The target was a DUF192 domain-containing protein from Burkholderiaceae. Its binding site combined a largely hydrophobic stretch of strands and loops with a neighbouring helix.

Target sequence: MKSSFLTIDGHACGIRVSTAASMRDRMRGLLGHKRLATDEALLLVPCRSVHTFGMGFPIDVLFIDRQWHVVAIHRCVPQARMLFCLGAKRTLEMSAGMADVLSIKTGSCIGLEVYA

The starting design was a helical minibinder of 65 residues: SVEEEIQAAFTELFGKAIKQKTKKGREKYLEKMKAVVRELAKDDLKMQAEILEVLGDWWRFLFGQ

A model of the two together, with the target as the first chain:
Amino acid sequence: MKSSFLTIDGHACGIRVSTAASMRDRMRGLLGHKRLATDEALLLVPCRSVHTFGMGFPIDVLFIDRQWHVVAIHRCVPQARMLFCLGAKRTLEMSAGMADVLSIKTGSCIGLEVYA
Amino acid sequence: SVEEEIQAAFTELFGKAIKQKTKKGREKYLEKMKAVVRELAKDDLKMQAEILEVLGDWWRFLFGQ
Repeated sequence: MKSSFLTIDGHACGIRVSTAASMRDRMRGLLGHKRLATDEALLLVPCRSVHTFGMGFPIDVLFIDRQWHVVAIHRCVPQARMLFCLGAKRTLEMSAGMADVLSIKTGSCIGLEVYA
Repeated sequence: SVEEEIQAAFTELFGKAIKQKTKKGREKYLEKMKAVVRELAKDDLKMQAEILEVLGDWWRFLFGQ
């Protein structure tokens, strides 16, 4: 599996990103996972909606546009929620609280770097 | 905003639909969700169509139809 690492406005932050690109993986998201570590994130591409029905832990959700800018941030999303953002082309899911730890805000530029 | 209002309604109505024991009972909530989209996004047909697409994708994934 190829490992990508998150950057915020060009700065590395030590978070490993897995990418869900198939329709099944995008719709499944984190369902069936027992947790998400603080150094892990899931990027869904293409994606503009998230649901948390059946999840056992809260998450932070970022909606990201075509130009890789954060257009909406949902913090500490509990189970049993439906979220969407029509301006988004990508969704990033992180452990709850990490958007604040990383100082991510609307307009932040999200990137991925691959290390050998 | 209209997106946030529809999002909140979807959260509530999906929560009820999941608890239904029959396909017909679940489809009652699908129609309620469509009605919410049509009413709240009545002045923006593009938004309406896009949100109905999101609803359709999630419905098919969760309930298989």

Binder helix 1 lay against the target's F53 and its R81 to L86 segment, while helix 3 reached from the target's L86 and R48 past H51 to M27. Each variant was made from the best design so far, called the working design. Every structure and binding outcome here was predicted by computation, and none was measured.

## Variant 1: Q7->S

Binder Q7, in helix 1, rested against target M82, L83 and F84 and hydrogen-bonded to the F84 backbone. The binder bearing Q7->S was predicted to stick to the target less well than the working design. Serine only grazed those residues, probably being too short to reach the backbone, so Q7 stayed.

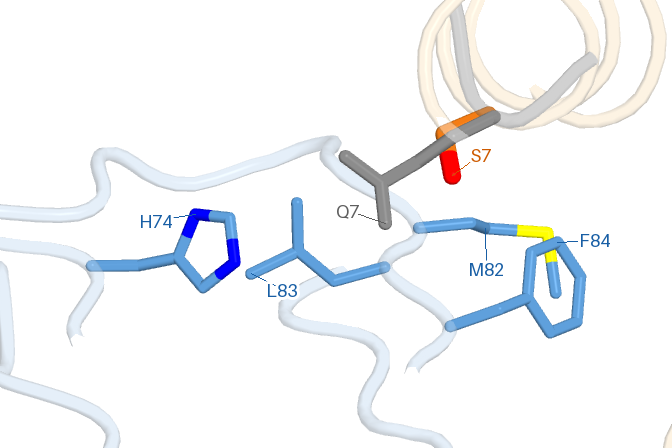
Q7->S beside target M82, L83 and F84, with the old side chain gray, the new one orange and target residues blue. Dashes in these pictures mark polar contacts in a single prediction; the discussion ignores those that don't recur across predictions.

## Variant 2: L62->I

Binder L62, near the end of helix 3, scarcely reached target H51. Taken alone, the L62->I variant was predicted to bind about as tightly as the working design. Isoleucine settled against H51, but this contact apparently added little, and the substitution was not kept.

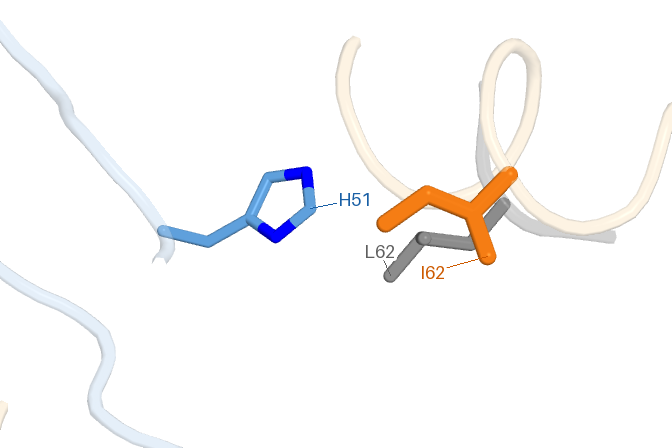
L62->I beside target H51.

## Variant 3: W58->H

Binder W58, in helix 3, touched target M27, S49, V50, H51 and M82, with a hydrogen bond to S49. My guess from the predictions was that W58->H strengthened binding. Histidine kept all these contacts except M27, while binder E50 and V54 gained packing against target R48 and S49, respectively. The smaller ring may have let the helix sit closer. H58 entered the working design.

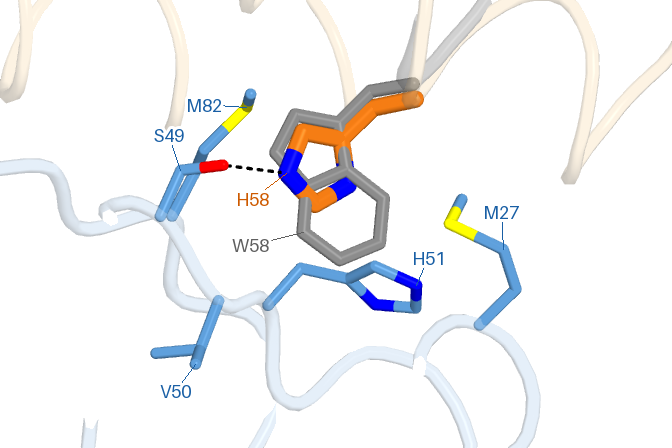
W58->H among target M27, S49, V50, H51 and M82.

## Variant 4: I51->K + H58->M

In binder helix 3, I51 lay against target F84 and L86, and H58 hydrogen-bonded to S49 while touching V50, H51 and M82. Compared with the working design, the I51->K + H58->M variant was expected to bind far more weakly. No reliable bound arrangement emerged, so there were no contacts to read. Placing a charge against hydrophobic residues was a plausible cause, but methionine could have contributed. Both were discarded.

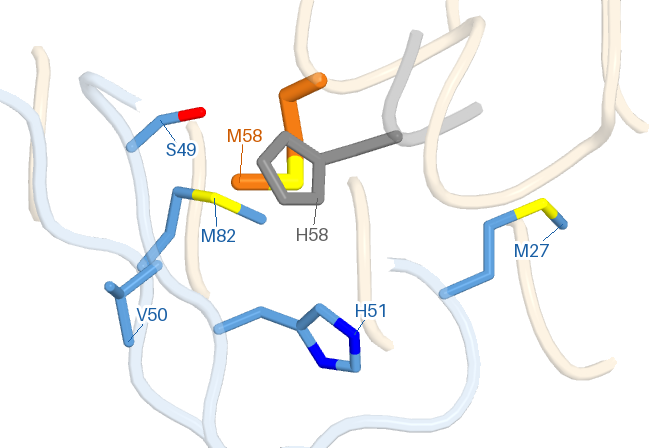
H58->M with target S49, V50, H51 and M82.

## Variant 5: D57->F + F61->Q

Further along binder helix 3, D57 only brushed target M27, and F61 leaned on M27 and R28. The predicted affinity of the D57->F + F61->Q variant, set against the working design, came out far ahead.

F57 covered target M23, R26 and M27. Q61 touched M27 and hydrogen-bonded to its backbone and to H51, and binder R60 also gained contact with M27. The pair seemed to put an aromatic ring on the target's methionines and an amide beside polar partners, though their shares could not be separated here. Both were carried forward.

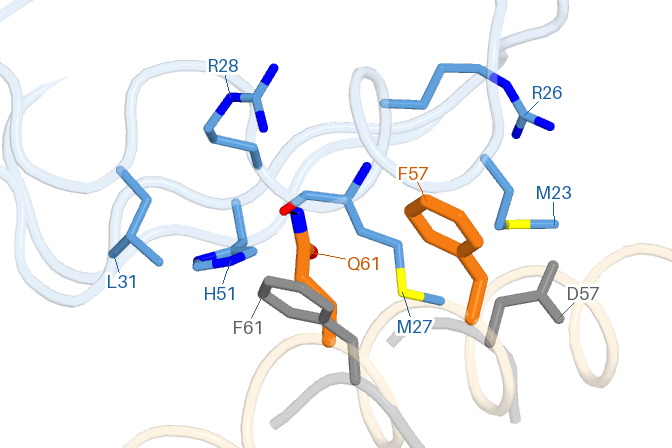
D57->F + F61->Q near target M23, R26, M27, R28 and H51.

## Variant 6: R60->V

Binder R60, in helix 3, rested on target M27. The expected effect of R60->V on affinity was essentially none. Valine touched M27 too, suggesting that this contact needed neither length nor positive charge. The working design retained R60.

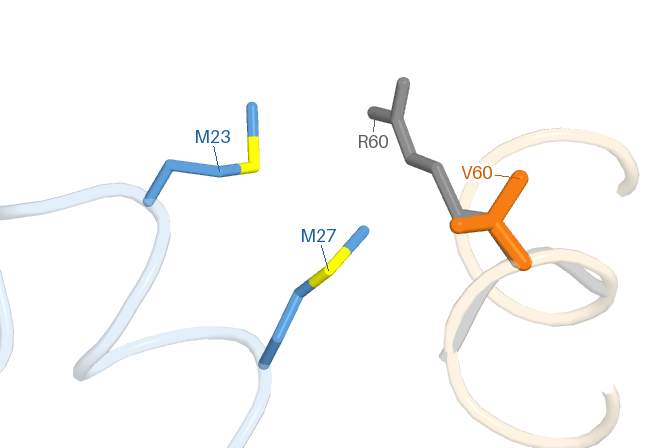
R60->V near target M23 and M27.

## Variant 7: R60->E + Q61->R

Binder R60 and Q61 both touched target M27, and Q61 hydrogen-bonded to its backbone and to H51. The binder bearing R60->E + Q61->R was predicted to stick far less well than the working design.

Both new residues still touched M27, and R61 kept the backbone bond, but it lay against H51 without a hydrogen bond. That loss, arginine's bulk or the rearranged charges might have been responsible. Neither substitution was kept.

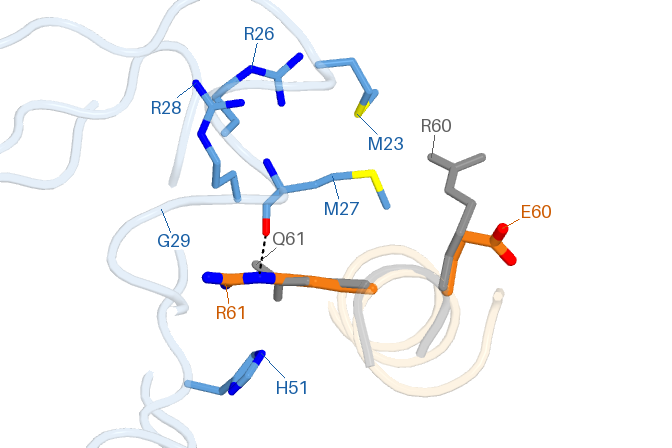
R60->E + Q61->R near target R26, M27, R28 and H51.

## Variant 8: Q61->M

This substitution removed the binder amide that linked the target's M27 backbone and H51. Taken alone, the Q61->M variant was modelled as binding less tightly than the working design. Methionine touched target M27 and L30 without either hydrogen bond, and binder F57 shifted from M23, R26 and M27 to L30. Glutamine's bonds may therefore have helped position the nearby ring as well. Q61 stayed.

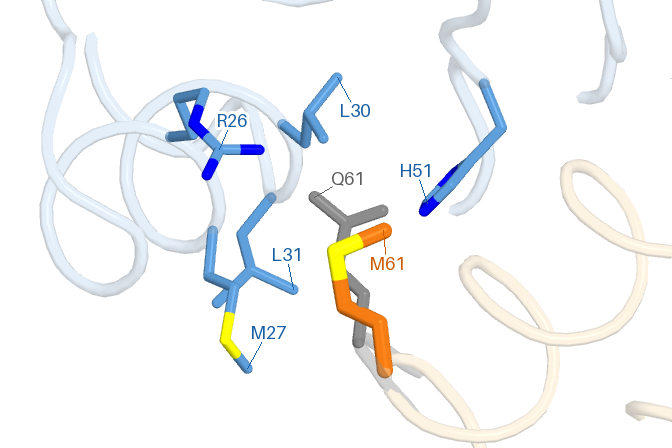
Q61->M with target R26, M27, L30 and H51.

## Variant 9: M47->W

Binder M47, in helix 3, made only glancing contact with target L86. My guess from the modelling was that M47->W weakened binding. Tryptophan pressed against L86, but binder E3 lost its packing there. The large ring may have crowded out an existing contact, and it was not adopted.

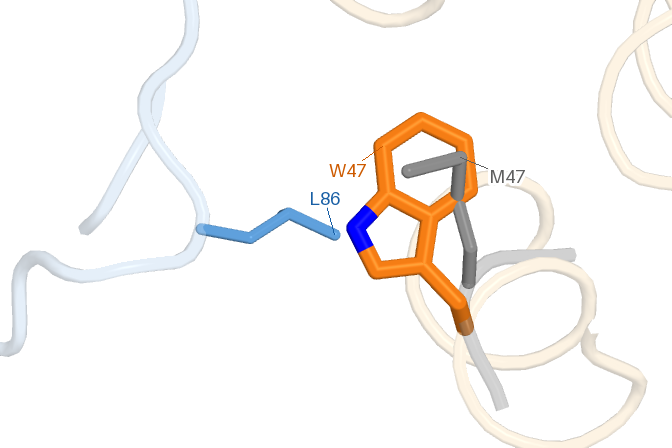
M47->W beside target L86.

## Variant 10: Q61->T

Binder Q61 reached both the M27 backbone and H51 of the target with hydrogen bonds. One would have expected the Q61->T variant, compared with the working design, to bind more weakly. Threonine made neither bond and touched target L31 instead, while binder F57 gained contact with L30. Polarity apparently did not suffice without glutamine's reach, and the working design stood.

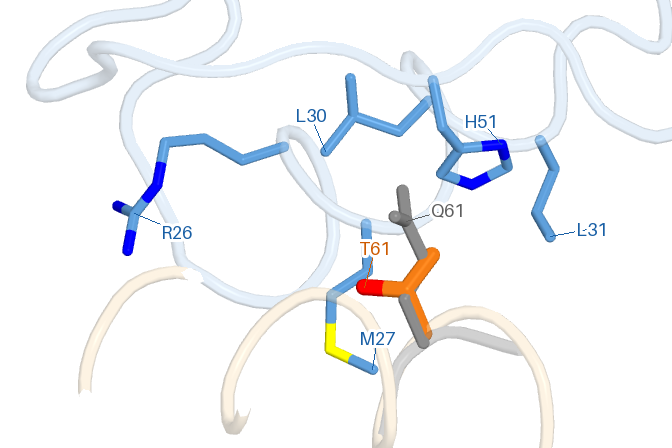
Q61->T with target M27, L30, L31 and H51.

## Variant 11: H58->T

Binder H58 sat against target S49, V50, H51 and M82 and hydrogen-bonded to S49. Set against the working design, the computed affinity of the H58->T variant came out ahead.

Threonine kept only the H51 and M82 contacts. Binder E3 lost a hydrogen bond to the target's L86 backbone, and binder V54 and F57 lost contact with S49 and M23, respectively. However, binder Q61 now hydrogen-bonded to the target's R26 backbone and nestled against H51. A smaller residue at 58 may have let Q61 sit more favorably, outweighing those losses. T58 was carried forward.

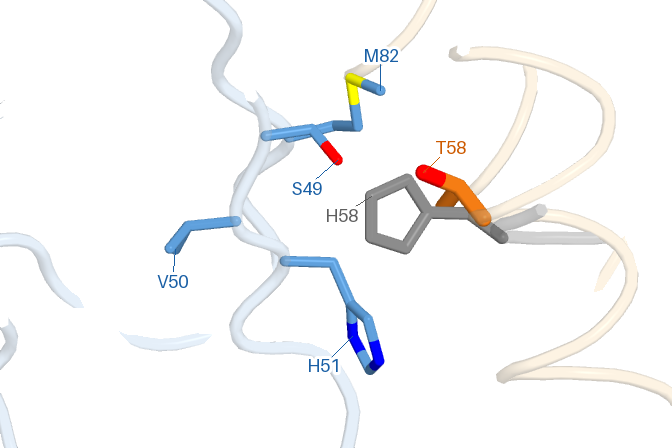
H58->T among target S49, V50, H51 and M82.

## Variant 12: E50->N

Binder E50, in helix 3, formed a salt bridge with target R48 and touched L86. The predicted effect of E50->N on affinity was negligible. Asparagine kept the L86 contact but lost the bridge, which may have been worth little because water competes for charged groups. E50 remained.

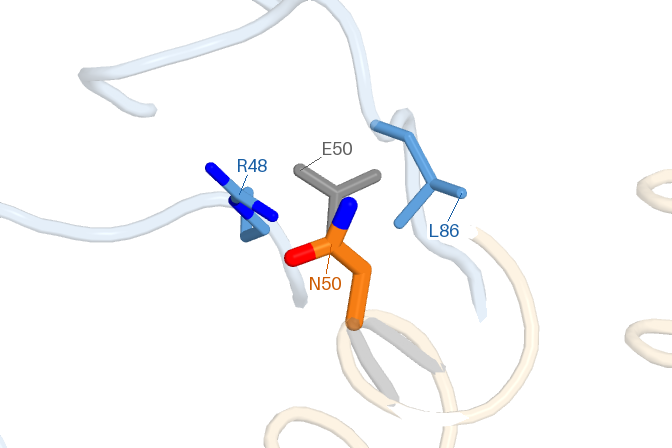
E50->N beside target R48 and L86.

## Variant 13: E50->D

This substitution shortened the same binder side chain, which contacted target R48 and L86, while preserving its charge. The binder bearing E50->D was predicted to stick about as well as the working design. Aspartate held the salt bridge and touched both residues, and binder E3 regained its bond to the L86 backbone. Position 50 again seemed tolerant, and nothing was carried forward.

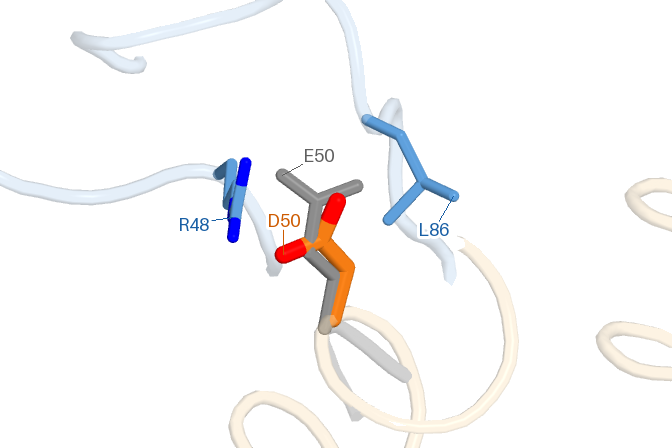
E50->D beside target R48 and L86.

## Variant 14: Q7->G + L40->K

Binder Q7 touched target L83 and F84 and bonded to the F84 backbone, whereas L40, in helix 2, had no consistent target contact. Taken as a whole, the Q7->G + L40->K variant was predicted to bind about as tightly as the working design.

Glycine only skimmed target M82 and F84, K40 made no lasting contact, and binder E3 gained the L86 backbone bond. That bond had also appeared with Q7->S, so the contacts did not explain why only the serine variant suffered. The pair was not kept.

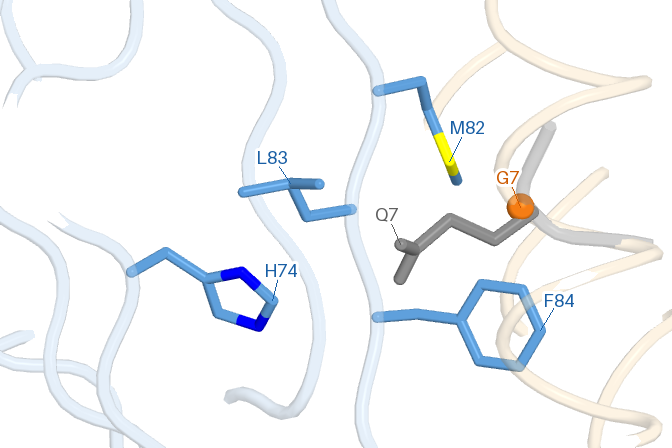
Q7->G beside target M82, L83 and F84.

## Variant 15: F14->I

Binder F14, in helix 1, lay against target F53 and M82. My guess from the predictions was that F14->I left binding about unchanged. Isoleucine reached both residues, suggesting that hydrophobic bulk mattered more than aromaticity. F14 stayed.

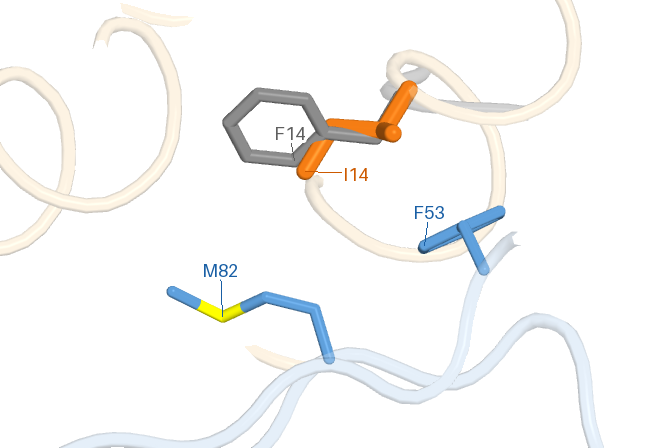
F14->I beside target F53 and M82.

## Variant 16: M33->A + F57->D

Binder M33, in helix 2, had no stable target contact, while F57 covered target R26 and M27. Compared with the working design, the M33->A + F57->D variant was expected to bind more weakly.

Neither new residue held a target contact. Binder R60 and Q61 lost M27, and Q61 lost its R26 backbone bond, although binder E53 gained a salt bridge to R48 and T58 a hydrogen bond to S49. Removing the ring probably loosened the hold on the target helix, but M33->A might also have disturbed the binder's fold. Both were discarded.

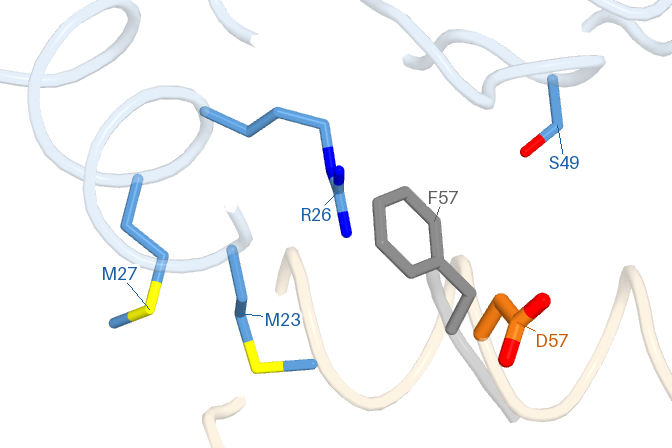
F57->D near target M23, R26, M27 and S49.

## Variant 17: I51->Y + Q61->S

Binder I51 touched target F84 and L86, while Q61 touched M27 and H51 and bonded to the R26 backbone. The modelled affinity of the I51->Y + Q61->S variant came out behind that of the working design.

Tyrosine kept both hydrophobic contacts, but serine retained only M27. New interactions of binder E3, E53 and F57 with target L86, R48 and M23, respectively, apparently did not compensate. Losing glutamine's reach fitted the earlier results, though tyrosine's part was not isolated. Neither substitution was kept.

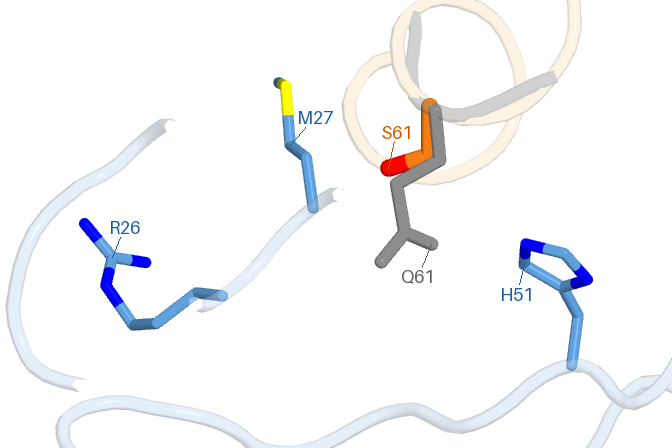
Q61->S with target R26, M27 and H51.

## The resulting design

The best design overall was variant 11, which carried D57->F + W58->T + F61->Q relative to the start. It was predicted to bind far better than the starting design, with a confidently modelled interface.

Final sequence: SVEEEIQAAFTELFGKAIKQKTKKGREKYLEKMKAVVRELAKDDLKMQAEILEVLGFTWRQLFGQ

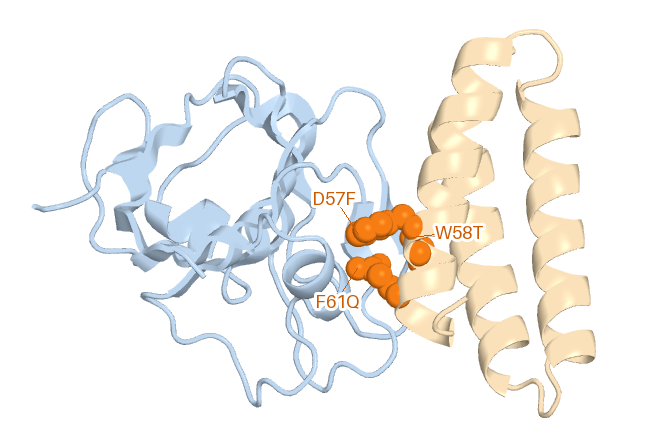
The whole final complex, with the target pale blue, the binder pale orange and the side chains that differ from the start as orange spheres.

## What this target wanted from a binder

The predictions favored a hydrophobic base, with binder I6, F10, F14, I18, I51 and V54 covering target F53, M82, F84 and L86. Beside it, binder Q7 and T11 hydrogen-bonded to the target's strand backbone.

The predicted gains came from binder helix 3. They favored phenylalanine at 57 against target R26 and M27, although that position was never changed alone. At 58, facing target H51 and M82, compact threonine was preferred to histidine, and histidine to tryptophan. At 61, the preference was for glutamine, neutral and long enough to hydrogen-bond to the target helix's backbone. Binder positions 14, 50, 60 and 62 tolerated the single substitutions tried, with no predicted gain.

The predictions argued against replacing binder Q61, against tryptophan at 47 and against serine at 7. Less certainly, because the evidence came from paired substitutions, they also argued against charged side chains at 51 and 57, where the binder met hydrophobic target surface.